Mutations in a minibinder against an HNH nuclease domain-containing protein

The target is an HNH nuclease domain-containing protein from Actinomycetes.

Target sequence: MARRRQRPCLVCGTLTRNASRCDVHQAEWQKRQDQIRGSAHQRGYDTAWRKTAAAAVTQHRAQYGNWCPGWQVPAHAATDLTADHRVPKAHGGTDDPTNIQILCRSCNSRKHNRTA

Starting binder sequence: SETERMASDSRLFSREAFRAFVALSNYIMKAVMSGKASKRDERKIERYMRVIARHGLKRFLLRNHRAFKRSLKNPKVKRIVAKYIREAEKLPDQ

Predicted complex (target, then binder):
Amino acid sequence: MARRRQRPCLVCGTLTRNASRCDVHQAEWQKRQDQIRGSAHQRGYDTAWRKTAAAAVTQHRAQYGNWCPGWQVPAHAATDLTADHRVPKAHGGTDDPTNIQILCRSCNSRKHNRTA
Amino acid sequence: SETERMASDSRLFSREAFRAFVALSNYIMKAVMSGKASKRDERKIERYMRVIARHGLKRFLLRNHRAFKRSLKNPKVKRIVAKYIREAEKLPDQ
Repeated sequence: MARRRQRPCLVCGTLTRNASRCDVHQAEWQKRQDQIRGSAHQRGYDTAWRKTAAAAVTQHRAQYGNWCPGWQVPAHAATDLTADHRVPKAHGGTDDPTNIQILCRSCNSRKHNRTA
Repeated sequence: SETERMASDSRLFSREAFRAFVALSNYIMKAVMSGKASKRDERKIERYMRVIARHGLKRFLLRNHRAFKRSLKNPKVKRIVAKYIREAEKLPDQ
């Protein structure tokens, strides 16, 4: 049996055999949960990228020290190194190691402003 | 850093010298990341160093490359940069 008794919807009070909400408000609740999951997926990607970027900077420092290869300027000393996508993700770039370069914050910002 | 600011501001160099410096930096970084330079790339490096020296920037070129050598950890890569420093030391002053 395990049939649900009719209960008032938590949102509007309409009687429902659903556990919590009427069909309308259950659909809205589910849509909201799906949007929250999409946001959590993006946060998971951002965390993974931060780890990849930090490892790339560490590897660059181990090989070349605090040195920026430069973007449209000569290579130069810099301590504020960041990982950058050679081809931006908006243009089809991936997180593959061959698409990752190291630039100082100034060079990275200039590249982004010119290629965004 | 002051070197970074000067390098990013084209008003401090002639346009030709600045472009030569950018090109030179790209070829040297390519050589150090790959572990060697092709004969073609070495000819380009020499040509761009001559352009820079003709504009009176030999001292800046040497200072920049000596700073890079000091930052390097890999001894094979350090030897590559040391070679280009020695070549730059032979350039005529202007």

Nothing here is measured: every structure and every effect on binding is a computed prediction.

1. The starting binder is the first template, the best design so far. Its S25 touches target P74 and A75 and hydrogen-bonds to the A75 backbone, while its M29 rests on target P69. Does S25A+M29I make it less sticky? Yes, it is predicted to be far less sticky, with no reliable bound position. Alanine cannot make serine's side-chain hydrogen bond, which may matter, but either mutation could be responsible.

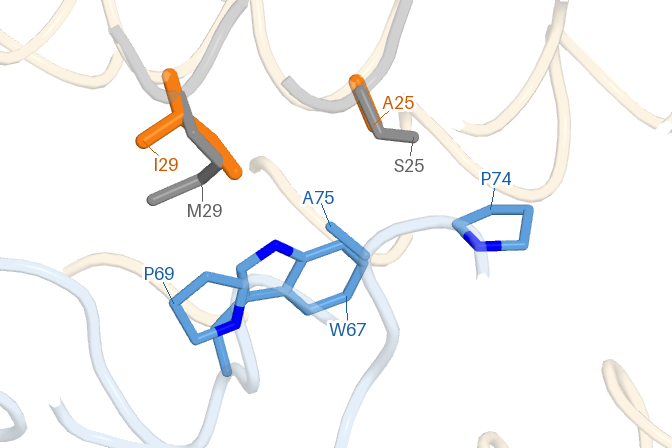
S25A+M29I near target W67, P69, P74 and A75, with old side chains gray, new ones orange and target residues blue. The close-ups each come from a single predicted structure, whose polar contacts are dashed; the text goes by what most predictions agree on, which may be fewer bonds.

2. Binder H65, in helix 4, has no steady contact with the target. Does H65N make the association less stable? Yes, the modelled association weakens. Asparagine makes no steady contact either, so the contacts leave this loss unexplained.

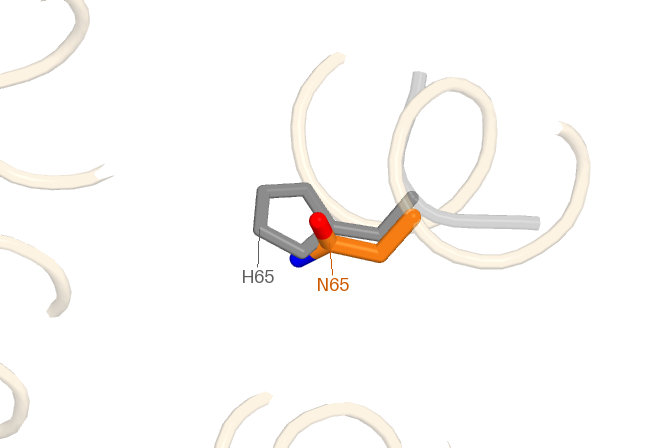
H65N, with no target residue near enough to draw.

3. Binder T3, in helix 1, lies against target H76. Would a T3H variant lose grip? No, its predicted grip tightens, and it becomes the template. Histidine keeps target H76 and also reaches C104, S106 and C107, probably because its ring spans more surface. Elsewhere, binder E2, M6 and M29 gain target A77, H76 and Y64 respectively, while binder F18 leaves target P74.

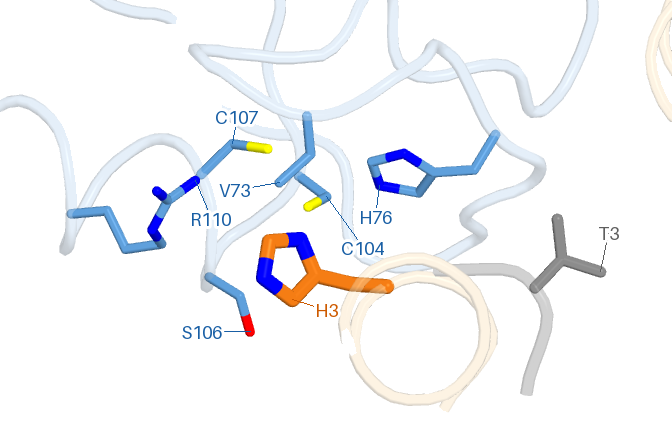
T3H beside target H76, C104, S106 and C107.

4. Binder H3 covers that patch, and binder N74, in a loop, grazes target Q63. Would dropping H3D+N74G mean missing a better binder? No, predicted binding declines sharply, and no dependable complex forms. Trading the ring for a short acid may cost packing, and glycine may loosen the loop, but this round cannot separate the two.

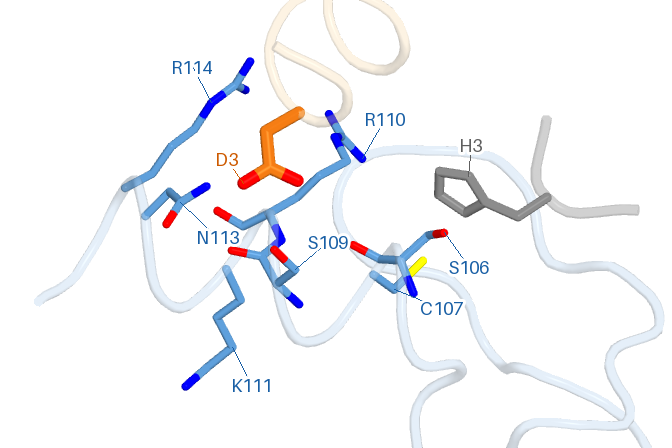
H3D with target S106, C107, R110 and K111.

5. Binder M6, in helix 1, sits against target P74 and H76. Is the M6F variant less sticky? Yes, much less so in the prediction, which cannot place it with confidence. A rigid ring may not fit where flexible methionine does.

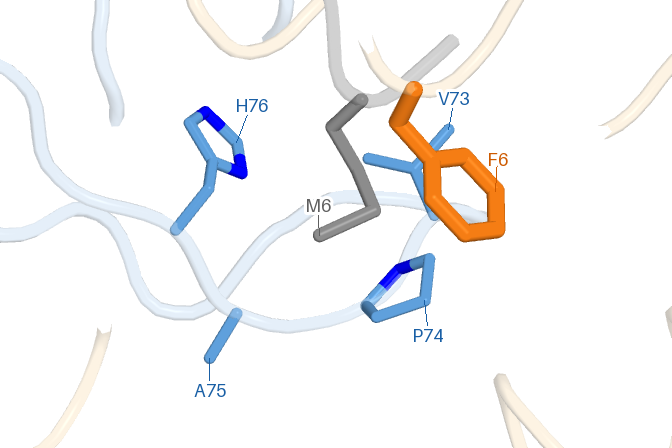
M6F next to target V73, P74, A75 and H76.

6. Binder H3 meets target H76, C104, S106 and C107, whereas binder M49, in helix 3, has no lasting target contact. Does H3T+M49L destabilize the association? Yes, computed stability falls steeply, and the docking becomes uncertain. The starting binder docks with T3, so suspicion falls on M49L, perhaps acting through the binder's own fold.

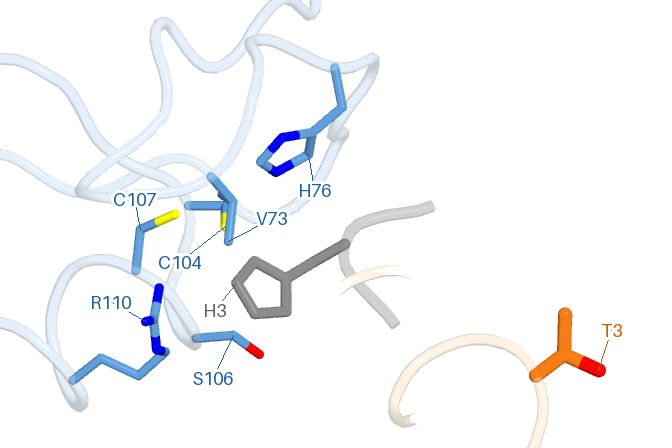
H3T near target H76, C104, S106 and C107.

7. Binder V22, in helix 2, nestles against target Q72, V73 and P74, and binder F68, in helix 4, against target W67. Would V22A+F68L lose grip? Yes, its predicted grip loosens greatly, leaving no clear binding mode. Both mutations shrink a nonpolar side chain and may leave gaps, though their separate costs are unknown.

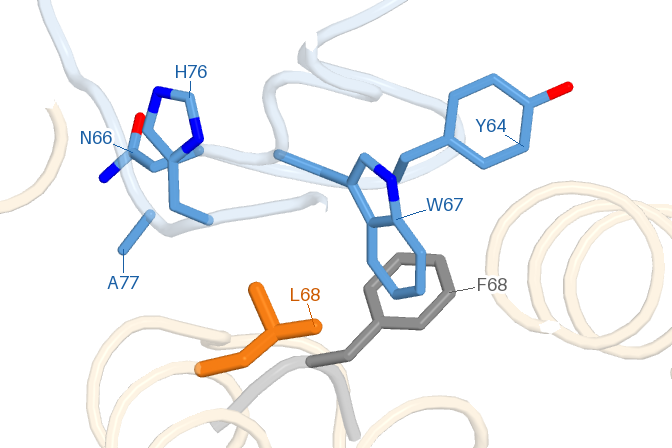
F68L beside target Y64, N66 and W67.

8. Binder F21, in helix 2, touches target P74, and binder H3 occupies the patch around target H76. Would skipping H3T+F21Y mean overlooking a better binder? No, binding is expected to decline. Threonine hydrogen-bonds to target H76 but gives up the rest of the patch, tyrosine stays on target P74, and several other contacts shift. Undoing round 3 could account for the decline without any harm from tyrosine.

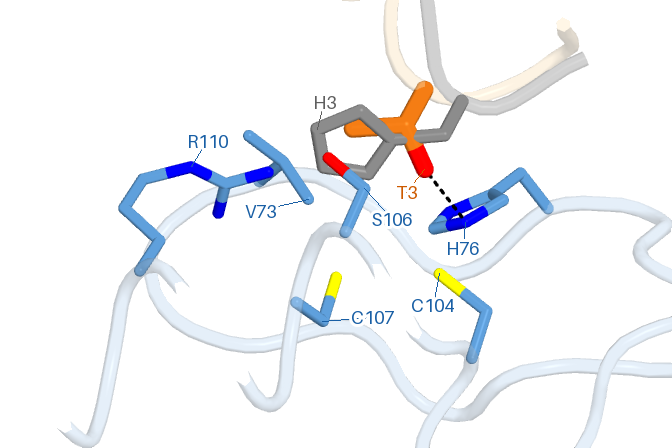
H3T with target V73, H76, C104 and S106.

9. Binder S25 hydrogen-bonds to the target A75 backbone, and binder F68 leans on target W67. Does S25K+F68Y make the binder less sticky? Yes, predicted stickiness drops a long way, and no trustworthy placement emerges. Lysine may be too long for serine's niche, or tyrosine's hydroxyl may be unwelcome in a nonpolar contact.

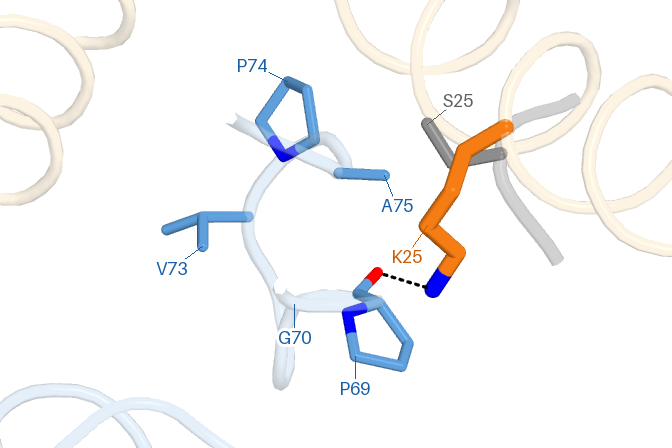
S25K near target P69, V73, P74 and A75.

10. S25A+F68Y alters the same two binder residues, which meet target A75 and W67. Is the association less stable? Yes, it is computed to be far less stable, again without a convincing complex. Alanine is small, so crowding at binder position 25 is an unlikely cause here. The missing hydrogen bond, the added tyrosine hydroxyl or both may be responsible.

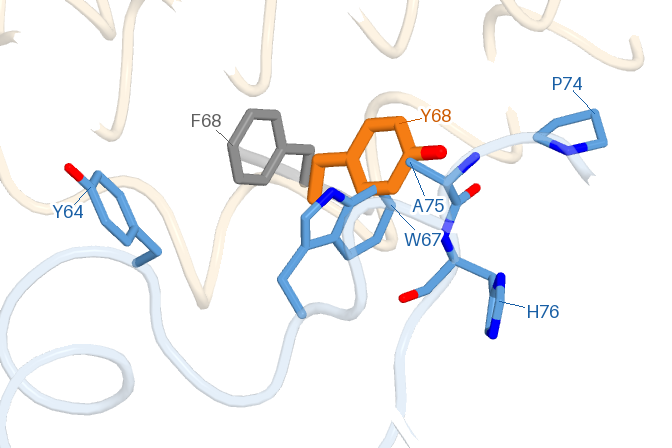
F68Y among target Y64, W67, A75 and H76.

11. Binder V32, in helix 2, rests against target Y64. If V32L were made, would it lose grip? Yes, its modelled grip is much looser, and its position on the target is unresolved. Leucine is also nonpolar but reaches farther, which suggests there is little spare room beside this ring.

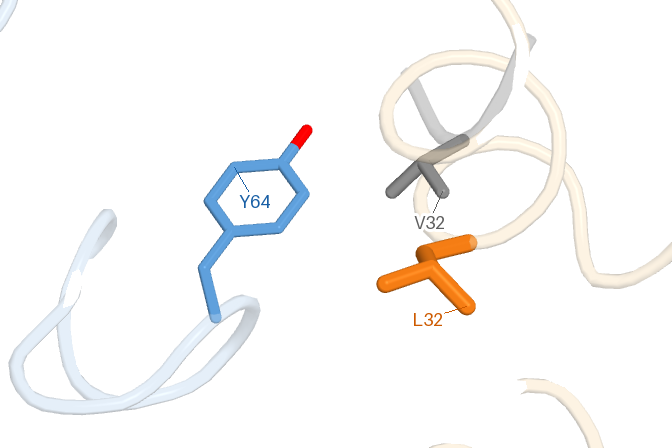
V32L beside target Y64.

12. Binder H3 spans target H76, C104, S106 and C107. Would leaving out H3Y mean missing a better binder? No, its predicted binding is far weaker. Tyrosine retains only target H76. Binder F18 regains target P74, but binder M29 and N64 lose target Y64 and W67 respectively. The larger ring probably cannot settle where histidine does and may displace the binder.

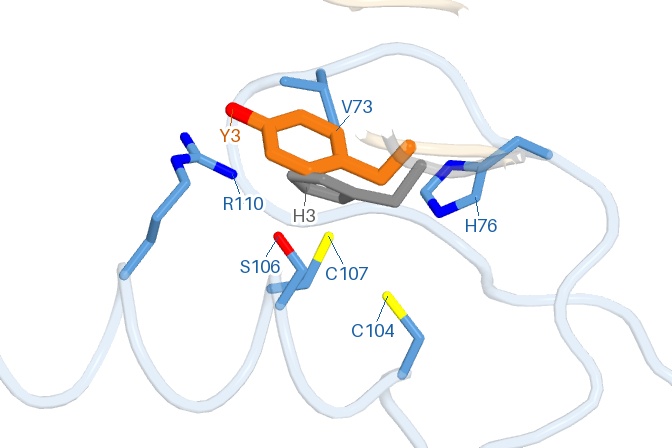
H3Y facing target H76, C104, S106 and C107.

13. Binder K69, in helix 4, makes no steady target contact, while binder H3 holds the patch around target H76. Does H3T+K69Y make the binder less sticky? No, it is predicted to be stickier and becomes the template. Threonine touches only target H76, and the tyrosine finds no steady partner on the target. Among other shifts, binder F68 and V77 gain target Y64. This variant is simply the starting binder with K69Y, so the tyrosine appears responsible, perhaps by adjusting how helix 4 sits.

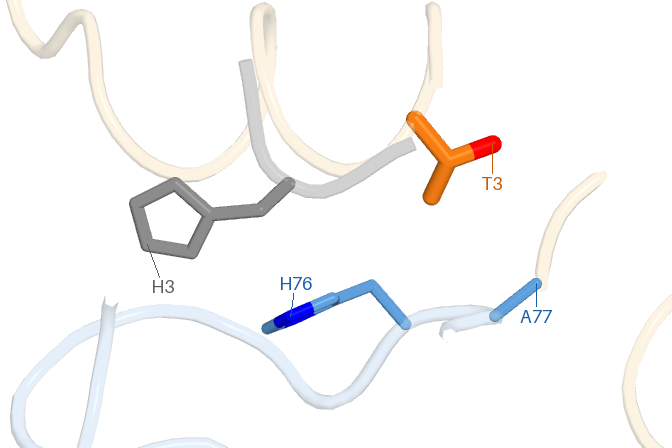
H3T next to target H76 and A77.

14. Binder L72, in the loop after helix 4, lies on target Y64. Does L72A make the association less stable? No, computed stability rises, and L72A joins the template. Alanine only brushes target Q63 and Y64. However, binder S71 gains a hydrogen bond to the target N66 backbone and contact with target W67, and binder K73 reaches target A62. A smaller side chain may let this stretch settle closer, outweighing the contacts lost by binder T3 and N64.

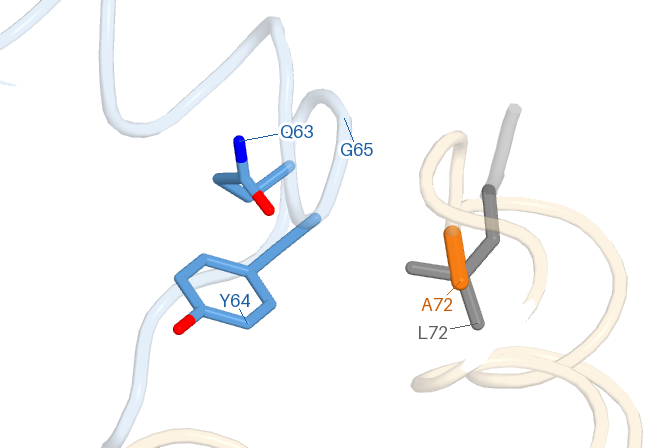
L72A near target Q63, Y64 and G65.

15. Binder F18, in helix 2, covers target V73 and P74. Would F18W lose grip? No, its predicted grip stays about the same, and the template is unchanged. Tryptophan meets the same two residues, so its extra surface seems to add little. Binder S25 loses its packing against target A75.

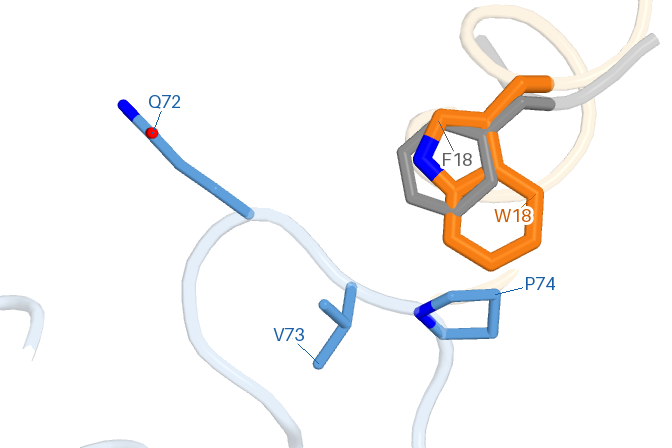
F18W beside target Q72, V73 and P74.

16. Binder A67, in helix 4, touches target W67. Would dropping A67Q mean missing a better binder? No, it is expected to bind about equally and is not carried forward. Glutamine still meets target W67, and binder T3 regains target H76. The site apparently has room for a longer, polar side chain.

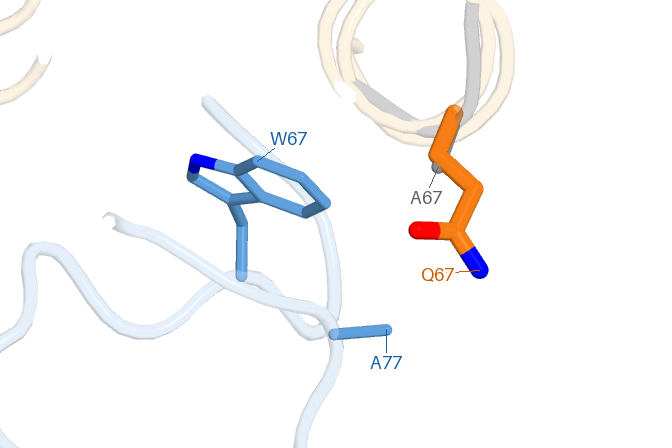
A67Q with target W67 and A77.

17. Binder S25 touches target P74 and hydrogen-bonds to the target A75 backbone. Binder S71 bonds to the backbone of target Y64 and N66 and touches W67. Is S25F+S71T less sticky? Yes, it is predicted to be far less sticky. Phenylalanine merely rests against target A75, and threonine keeps only the bond to target Y64. The lost hydrogen bonds are a plausible cause, though neither mutation is tested alone.

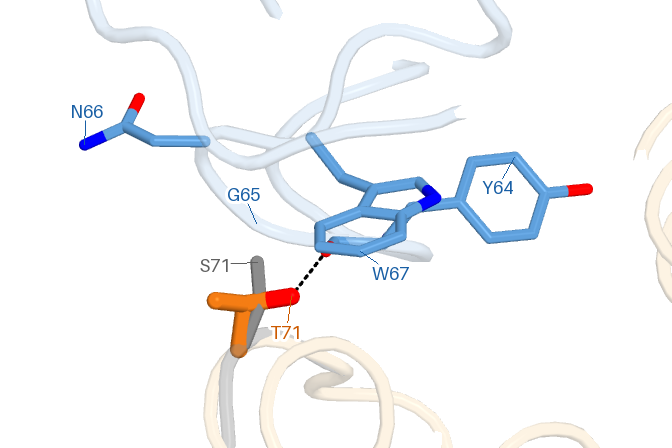
S71T along target Y64, G65, N66 and W67.

18. Binder F68 contacts the rings of target Y64 and W67. Does F68M make the association less stable? No, modelled stability is about the same, and the template keeps phenylalanine. Methionine holds target W67 but not Y64, and binder S25 loses its packing against target A75. A long nonpolar side chain seems sufficient here, even without a ring.

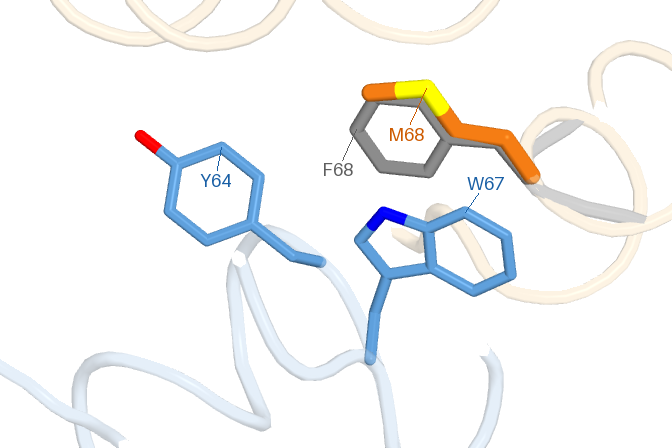
F68M beside target Y64 and W67.

19. Binder K73, in the loop after helix 4, touches target A62 and G65 and pairs backbone to backbone with target Q63. Would K73T lose grip? No, its predicted grip is essentially unchanged, and the template stays. Threonine preserves the pairing and exchanges the packing for hydrogen bonds to the backbone of target R61, A62 and Q63, apparently an even trade.

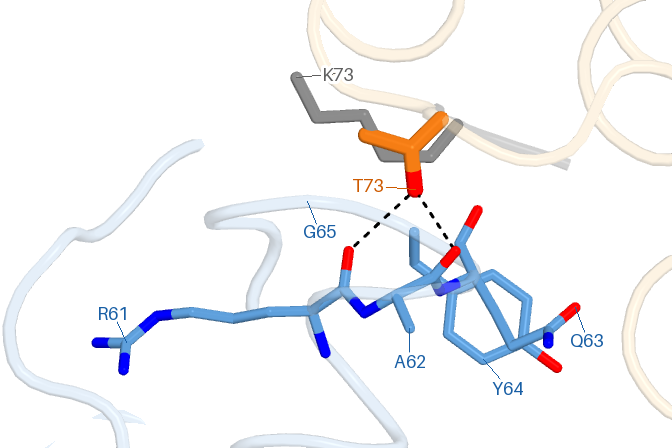
K73T along target R61, A62, Q63 and G65.

The best design overall comes from round 14 and is predicted to bind far better than the starting binder. It carries K69Y+L72A, with T3H having been reversed along the way.

Final binder sequence: SETERMASDSRLFSREAFRAFVALSNYIMKAVMSGKASKRDERKIERYMRVIARHGLKRFLLRNHRAFYRSAKNPKVKRIVAKYIREAEKLPDQ

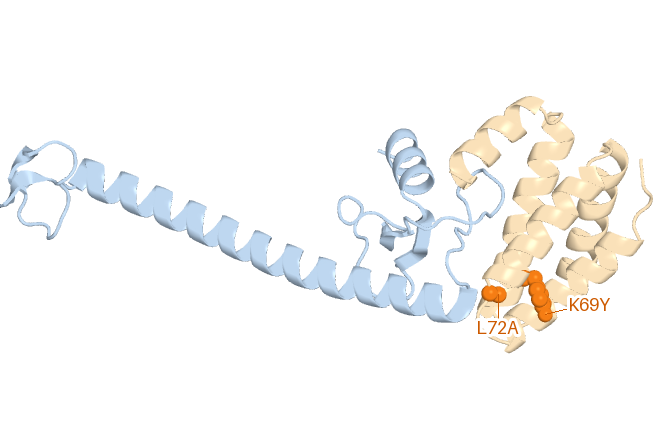
The final complex, with the target pale blue, the binder pale orange and the K69Y+L72A side chains as orange spheres.

The predictions favor a binder that lays nonpolar side chains over the target's rings and hydrogen-bonds to its exposed backbone. Binder M6, F18, F21 and V22 gather around target P74, while binder M29, V32, M33, A67, F68 and V77 cover the surface formed by target Y64, W67 and P69. Binder S25 and N64 bond to the target A75 backbone, and binder S71, K73 and N74 to the target backbone at Q63, Y64 and N66.

On the binder, the predictions favor tyrosine at 69, apparently for an indirect effect, and a small residue at 72. They also support keeping the serines at 25 and 71 and the valine at 22, although these are changed only in paired mutations. Histidine at 3 outperforms threonine in the starting binder but is untested alongside K69Y. F18W, A67Q, F68M and K73T are tolerated without gain. The clearest things to avoid are the bulkier side chains of H3Y, M6F and V32L. Residues outside the interface also need care, since H65N and probably M49L weaken predicted binding.